Fitting a minibinder to the flank of a histidine phosphatase

A surface that mixes oily side chains with acidic groups and exposed backbone poses an awkward chemical problem. A binder has to cover the nonpolar parts without stranding polar atoms that would otherwise bond to water. Here an 86-residue minibinder faces such a site, formed by strands, loops and helices of a histidine phosphatase family protein from Chloroflexota. All structures and effects on binding are computed, and none has been tested by experiment.

The target sequence is: MLKVKIKKDIFEHMLEELYLIRHAAPDRSIKTPYNIHPGPPLTSDGRQEALQTAVWLQDRGIEHLFASPFERTRETADIIVDWLAMPFTYINTLREGAPGETMDQIRARMAGLFAQLDNGLLRRVVLISHGAPIRALLQHTTQDRIDLSTHNYDSGNNTPTSGVWHGIRDVTSWSWELAFHPVRELV

The starting binder, our initial lead, is: MKKIKFHGFPPNLDPSNIKELSDFIESVFEDNPDLTEEEKEIIKKFILVNRNILLSDVSENGVGPDEPKAKGMLDFFARFLKELEE

Predicted starting complex, target first:
């Protein structure tokens, strides 16, 4: 009796896994403000990165994908969802840090999204976002215990472009691994 | 295994434009002839998740000048769910 009740409560409408994905490589040669919507699009190399990530995501039981509305995250999401044959939802909460937005403010909106997902219908979710929002969520879910000091990409980002942080719920916290990042082909 | 041609809602979908909403629903069925029950459940779950996000956003940010848009989207979700059940 107690076992059945505990098992039912654990699995009922609770978030179990998160996949945090940074957009693929953007075209920085385009003079568009990086942190104001829509931002630059992907390069051709970036589109190749996104496809590698899409292949890696296959058959993992992902139930829903959310994406930032920025051009680079939209294009990354398009490639992934086309490969996986699943829909995605734009949500502004996943947007890049805006001019004048503090890290505390970014963390607050990401923590709010996490709480909403944790009380929702989904067990395995993909979030396609940007470096600062991803860092904020990694820190929030681990009560700032995650060590990101060995993760430095693109001159200071903790996530490589099109890289995937895979998180699994632990009893009182979350365990995270940078489970995938694309490789460049040698000619 | 058949891929569903449904990538979610356009970001500029106008819930006050009845024709635009009807055209979108029709396009989904035109793009996906003979949906299986499993494929319908994927689309239904997607709609329900979007509804829950919208309800949470309204609850946190209030009903300000965007209330008519939110109500229009909730009505649209209900119409879409009904069309998936025939």
């Amino acid at each position: 009796m107690l076992k059945v009740k505990i098992k039912k409560d654990i699995f009922e409408h609770m978030l179990e896994e998160l996949y945090l994905i940074r957009h693929a490589a953007p075209d920085r040669s385009i003079k568009t403000p990086y942190n104001i919507h829509p931002g630059p699009p992907l390069t051709s190399d970036g589109r190749q990165e996104a496809l590698q990530t899409a292949v890696w995501l296959q058959d993992r039981g992902i139930e829903h994908l959310f994406a930032s509305p920025f051009e680079r995250t939209r294009e990354t999401a398009d490639i992934i969802v086309d490969w996986l044959a699943m829909p995605f939802t734009y949500i502004n909460t996943l947007r890049e840090g805006a001019p004048g937005e503090t890290m505390d403010q970014i963390r607050a909106r990401m923590a709010g999204l996490f709480a909403q997902l944790d009380n929702g219908l989904l067990r395995r979710v993909v979030l396609i976002s940007h470096g600062a929002p991803i860092r904020a969520l990694l820190q929030h879910t681990t009560q700032d215990r995650i060590d990101l000091s060995t993760h430095n990409y693109d001159s200071g980002n903790n996530t490589p472009t099109s890289g995937v942080w895979h998180g699994i719920r632990d009893v009182t916290s979350w365990s995270w691994e940078l489970a995938f990042h694309p490789v460049r082909e040698l000619v | 295994m058949k891929k569903i041609k449904f990538h979610g809602f356009p970001p500029n979908l106008d819930p006050s434009n009845i024709k635009e909403l009807s055209d979108f629903i029709e396009s989904v069925f035109e793009d996906n002839p003979d949906l299986t029950e499993e494929e319908k459940e994927i689309i239904k779950k997607f709609i329900l998740v979007n509804r829950n996000i919208l309800l949470s956003d309204v609850s946190e940010n209030g009903v300000g000048p965007d209330e008519p848009k939110a109500k229009g989207m909730l009505d649209f979700f209900a119409r879409f769910l009904k069309e998936l059940e025939e």

The first variant makes the replacement I4L in a binder loop, where isoleucine only grazes target A85. It is expected to enhance affinity and becomes the current lead. Leucine makes the same glancing contact, so the interface offers no clear explanation.

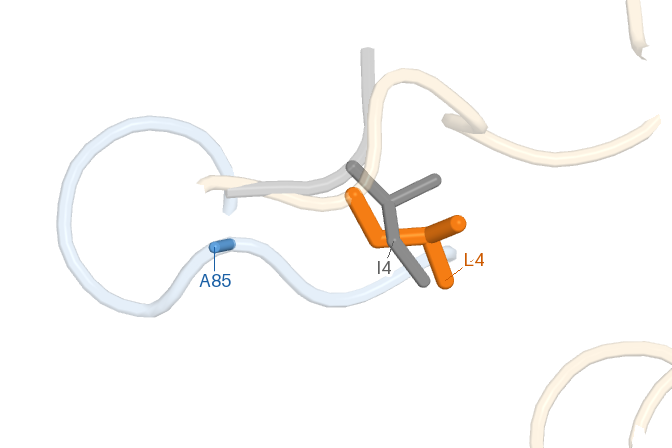
Binder I4L beside target A85, with the old side chain in gray, the new one in orange and target residues in blue. The close-ups each come from a single predicted structure, whose polar contacts are dashed; the text counts only contacts that most of the models share.

Next come F6M and D75S together. Binder loop residue F6 rests against target P87, while D75, in the binder's third helix, has no lasting target contact. The pair is predicted to be severely damaging, and no reliable bound arrangement emerges. Aromatic rings pair well with proline, so losing F6 may matter, though the two effects cannot be separated.

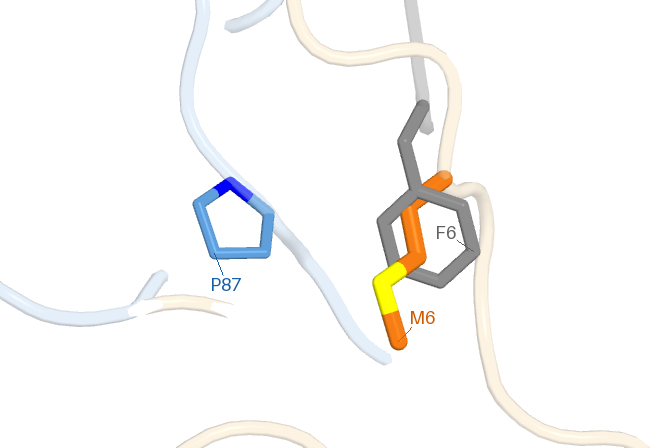
Binder F6M beside target P87.

E83R reverses a charge in the binder's third helix, at a position without a steady target partner. Predicted binding is essentially unchanged, and the current lead stays. The binder shifts, its I53 meeting target I91 and L117 while its F6 and I42 leave target P87, so gains and losses may cancel.

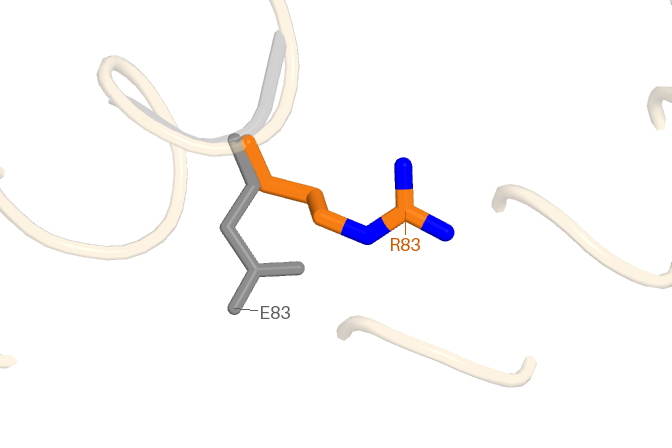
Binder E83R, with the old binder laid onto the new pose and no target residue close enough to draw.

K3R and H7K both alter the binder's opening loop. K3 hydrogen-bonds to the backbone of target D82, while H7 lies against target V81 and D82 and shares a backbone hydrogen bond with target F88. Together they are predicted to boost binding, and both enter the current lead. R3 bonds to the backbones of target D82 and W83, and K7 keeps the V81 and F88 contacts while forming a salt bridge with D82. Arginine's extra hydrogen-bond donors or lysine's dependable positive charge could be responsible.

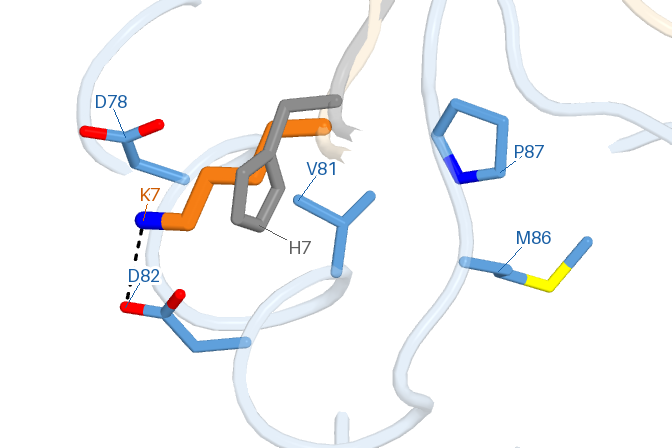
Binder H7K among target D78, V81, D82, M86 and P87.

Another variant combines L4I with S56M. Binder L4 brushes target A85, and S56, in the binder's second helix, lightly meets target Q116. This combination is expected to reduce affinity and is dropped. M56 reaches target N119, but I4 has no stable contact and binder K7 loses target V81. Undoing the earlier leucine replacement may account for some of the cost.

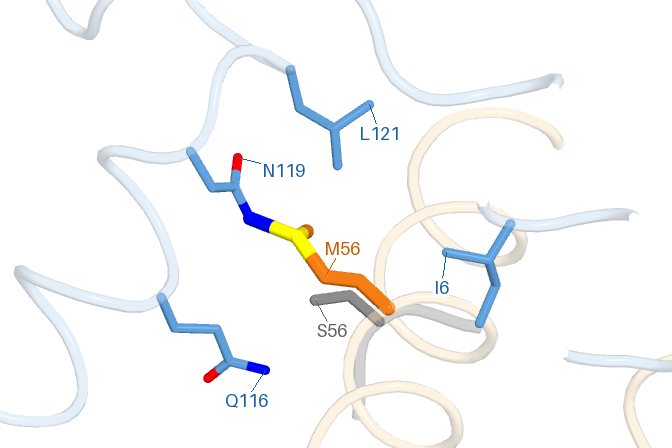
Binder S56M near target I6, Q116, N119 and L121, with the old binder laid onto the new pose.

S22D puts an acid in the binder's first helix, where serine makes no persistent target contact. The change is predicted to be advantageous and joins the current lead. D22 also stays off the target, but binder K7 now meets target D78, and binder D57 hydrogen-bonds to target Q116. Any benefit is therefore probably indirect.

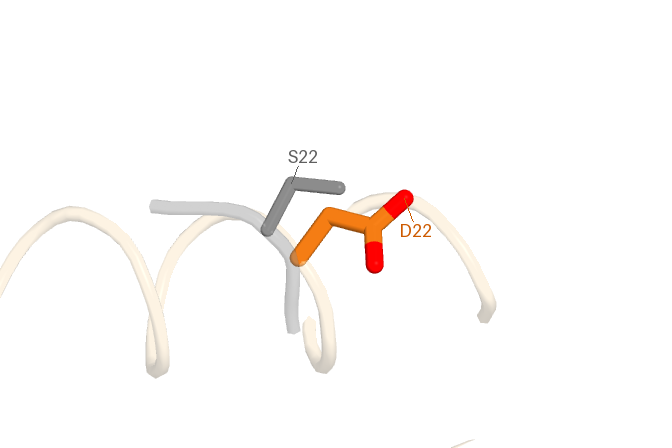
Binder S22D, with no target residue near enough to show.

L4I is then paired with F46S. Binder L4 now lacks a steady partner, whereas F46, in the second helix, nestles among target H64, P87, F88 and T89. Binding is predicted to diminish sharply, so neither is kept. The binder shifts, I4 skims target A85, and S46 retains only P87. Serine is probably too small to cover the ring's patch, although L4I may contribute.

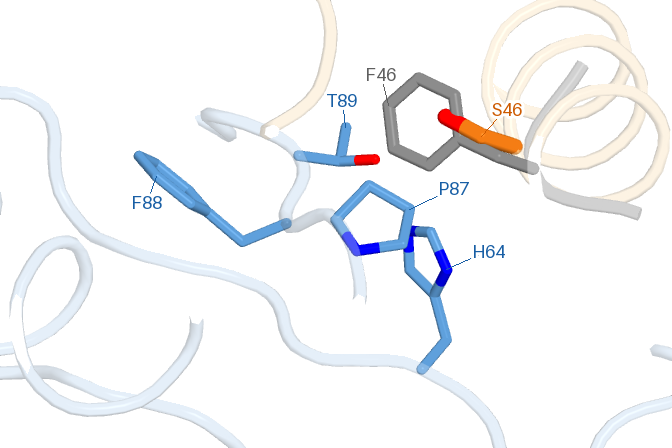
Binder F46S with target H64, P87, F88 and T89.

N50Y replaces a second-helix asparagine of the binder that hydrogen-bonds to target T89. A large reduction in affinity is expected, and the current lead stands. The binder can no longer be placed with confidence. Tyrosine plausibly cannot reproduce a short polar link in the space available.

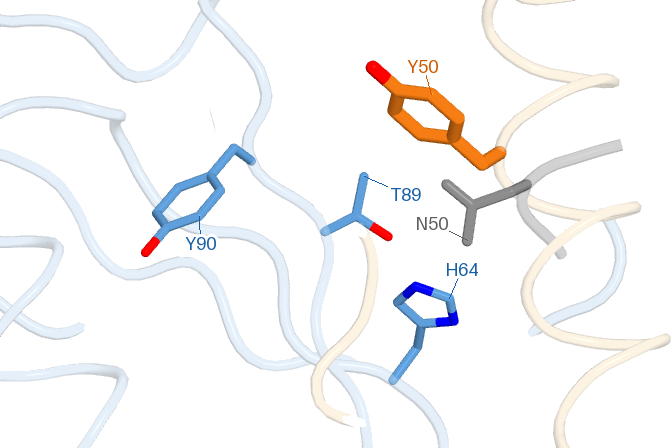
Binder N50Y near target H64, T89 and Y90.

In the binder's first helix, I18E changes a residue with no regular target contact. It is predicted to be tolerated, with no clear gain, and is not carried forward. Glutamate finds no target partner either, which may explain the indifference, although binder R3 regains a hydrogen bond to the backbone of target D82.

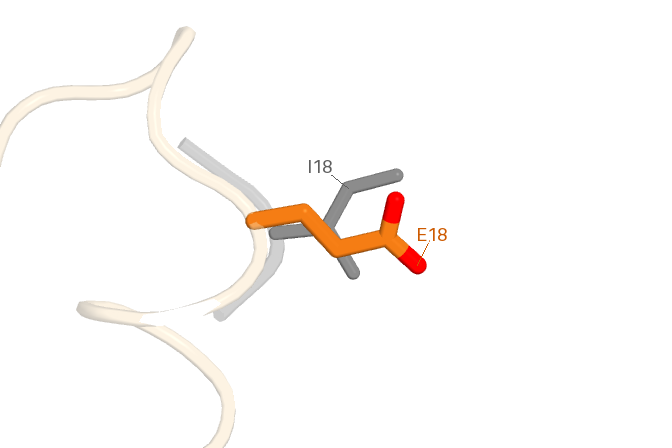
Binder I18E, with no target residue within drawing range.

F9Y adds a hydroxyl to a binder loop residue that just reaches target Y90. The replacement is predicted to diminish binding and is set aside. Y9 touches Y90 just as lightly, but other contacts rearrange. Gains include a salt bridge from binder K45 to target E63, while binder F46 loses target F88 and binder D57 loses target Q116. Those losses may outweigh the gains, but the cause is uncertain.

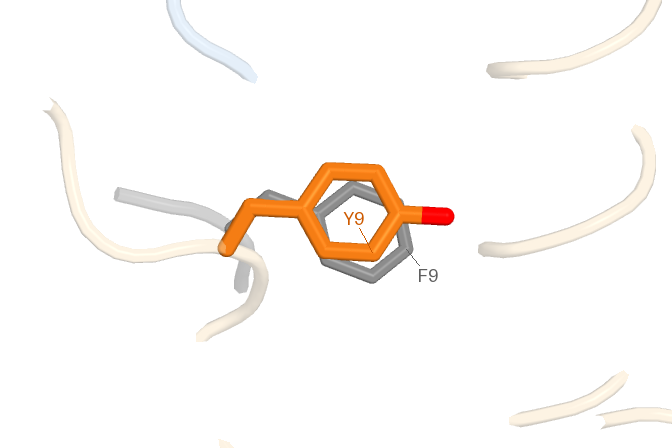
Binder F9Y, with no target residue close enough to draw.

F6L and V49F arrive together. Binder F6 leans on target P87, and V49, in the second helix, fits against target H64 and L122. The variant is expected to reduce affinity greatly and is discarded. No trustworthy complex results, which could reflect a lost ring at position 6, crowding at position 49, or both.

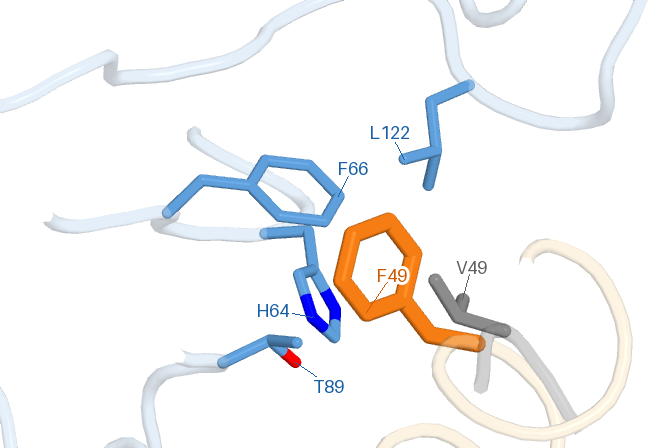
Binder V49F near target H64, F66, T89 and L122, with the variant laid onto the earlier design's pose.

V49M alone changes that same binder valine beside target H64 and L122. It is predicted to be highly damaging, so valine stays. The binding arrangement is again unresolved. Methionine and phenylalanine are both nonpolar but longer than valine, suggesting that space here is tight.

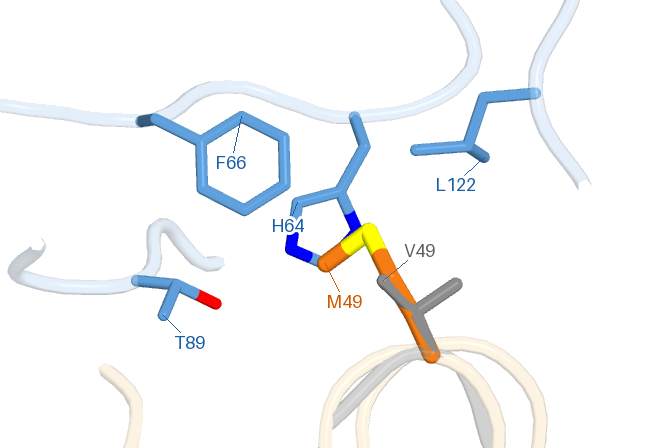
Binder V49M near target H64, F66, T89 and L122, overlaid on the earlier design's pose.

With F46T and N50I, the binder exchanges both its ring against target H64, P87, F88 and T89 and its amide bonded to T89. Predicted binding falls steeply, and the pair is rejected. The modeled binder finds no dependable placement. Reduced nonpolar coverage and isoleucine's inability to form a side-chain hydrogen bond are both plausible causes.

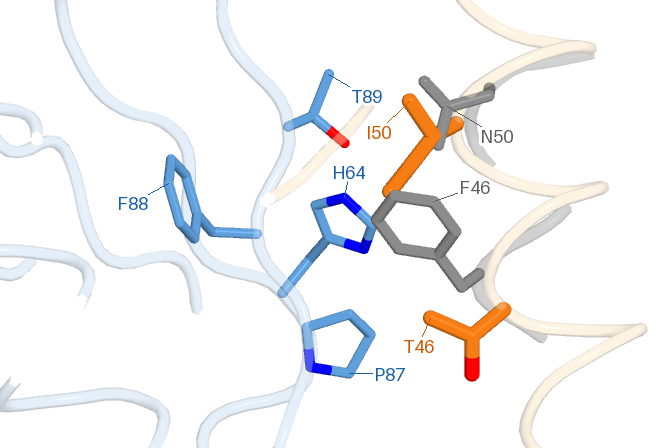
Binder F46T and N50I with target H64, P87, F88 and T89, overlaid on the earlier design's pose.

I53H alters a second-helix binder residue that sits against target F66. Affinity is expected to drop, and the current lead keeps isoleucine. Histidine contacts target I91 instead, and binder K7 loses target D78. A more polar ring probably makes a poorer neighbor for F66 than a branched hydrocarbon does.

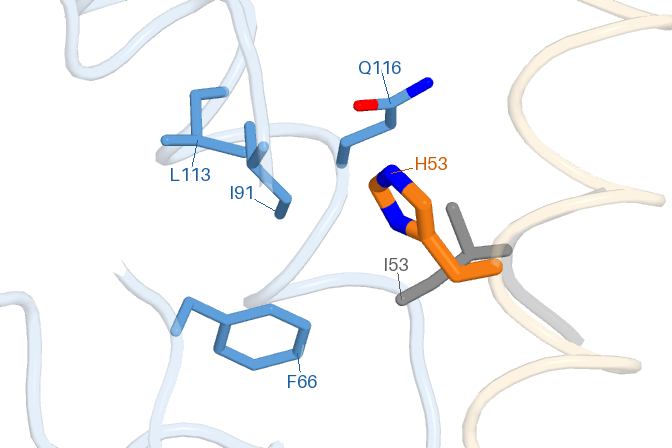
Binder I53H among target F66, I91, L113 and Q116.

F46Q on its own replaces the binder ring that spans target H64, P87, F88 and T89. This is predicted to diminish binding greatly and is not adopted. Glutamine hydrogen-bonds to H64 and T89 and still lies against H64 and P87, but loses F88. The new bonds apparently cannot substitute for a broad nonpolar face, which serine and threonine also lack.

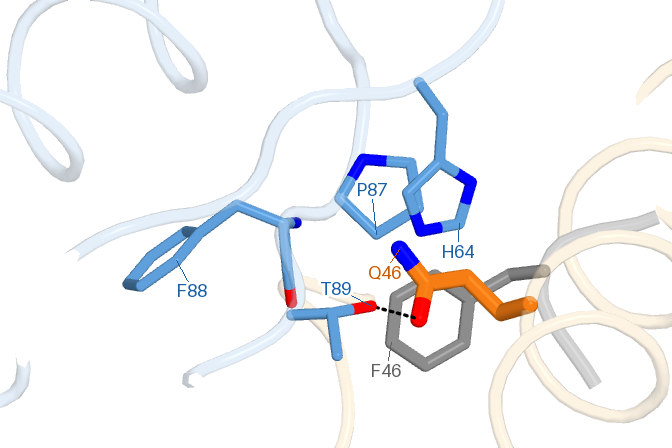
Binder F46Q with target H64, P87, F88 and T89.

S56D adds a charge where the binder's serine now rests against target Q116. It is predicted to be tolerated without benefit, leaving the current lead in place. Aspartate only grazes Q116, suggesting that this contact contributes little.

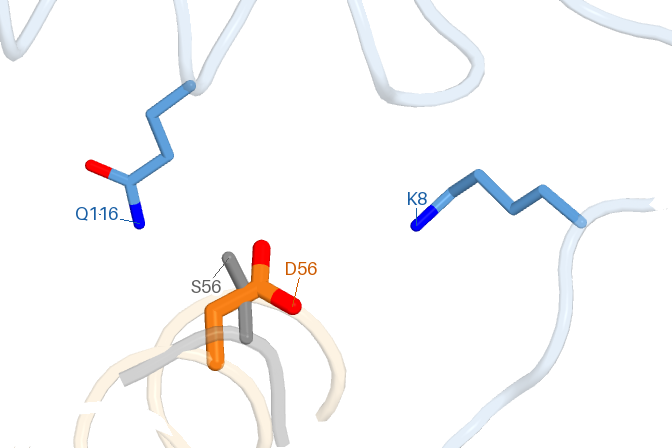
Binder S56D near target K8 and Q116.

The best design overall carries K3R, I4L, H7K and S22D. It is predicted to bind far better than the start, with a confidently modeled interface.

Its sequence is: MKRLKFKGFPPNLDPSNIKELDDFIESVFEDNPDLTEEEKEIIKKFILVNRNILLSDVSENGVGPDEPKAKGMLDFFARFLKELEE

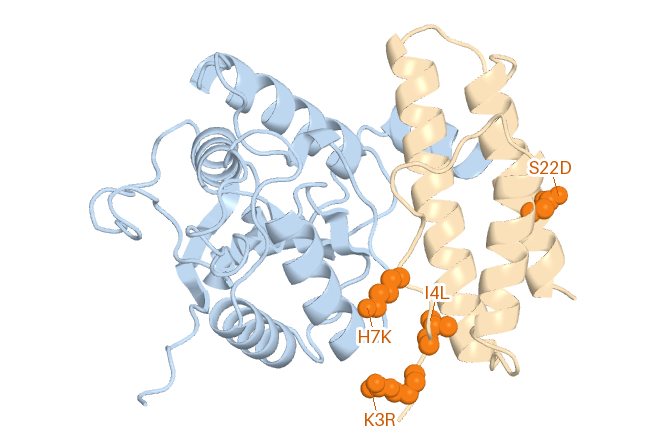
The final complex, with the target in pale blue, the binder in pale orange and the side chains changed by K3R, I4L, H7K and S22D as orange spheres.

The predictions favor a binder whose second helix carries the interface. That means a broad aromatic F46 over target H64, P87, F88 and T89, a compact V49 against target H64 and L122, a small hydrogen-bonding N50 for target T89, and a nonpolar I53 beside target F66. Further along, binder N52 meets target L121, and binder S56 and D57 meet target Q116.

In the binder's opening loop, the favored design keeps F6 against target P87 and P11 against target Y90. Its K7 bonds to the backbone of target F88 and offers a positive charge to the target's acidic helix, pairing with D78 in the final model. The evidence for F6, R3 and K7 comes only from paired replacements, while binder L4 and D22 are favored for unclear reasons. The predictions argue against small or polar residues at binder position 46, extra bulk at 49 or 50, histidine at 53 and tyrosine at 9.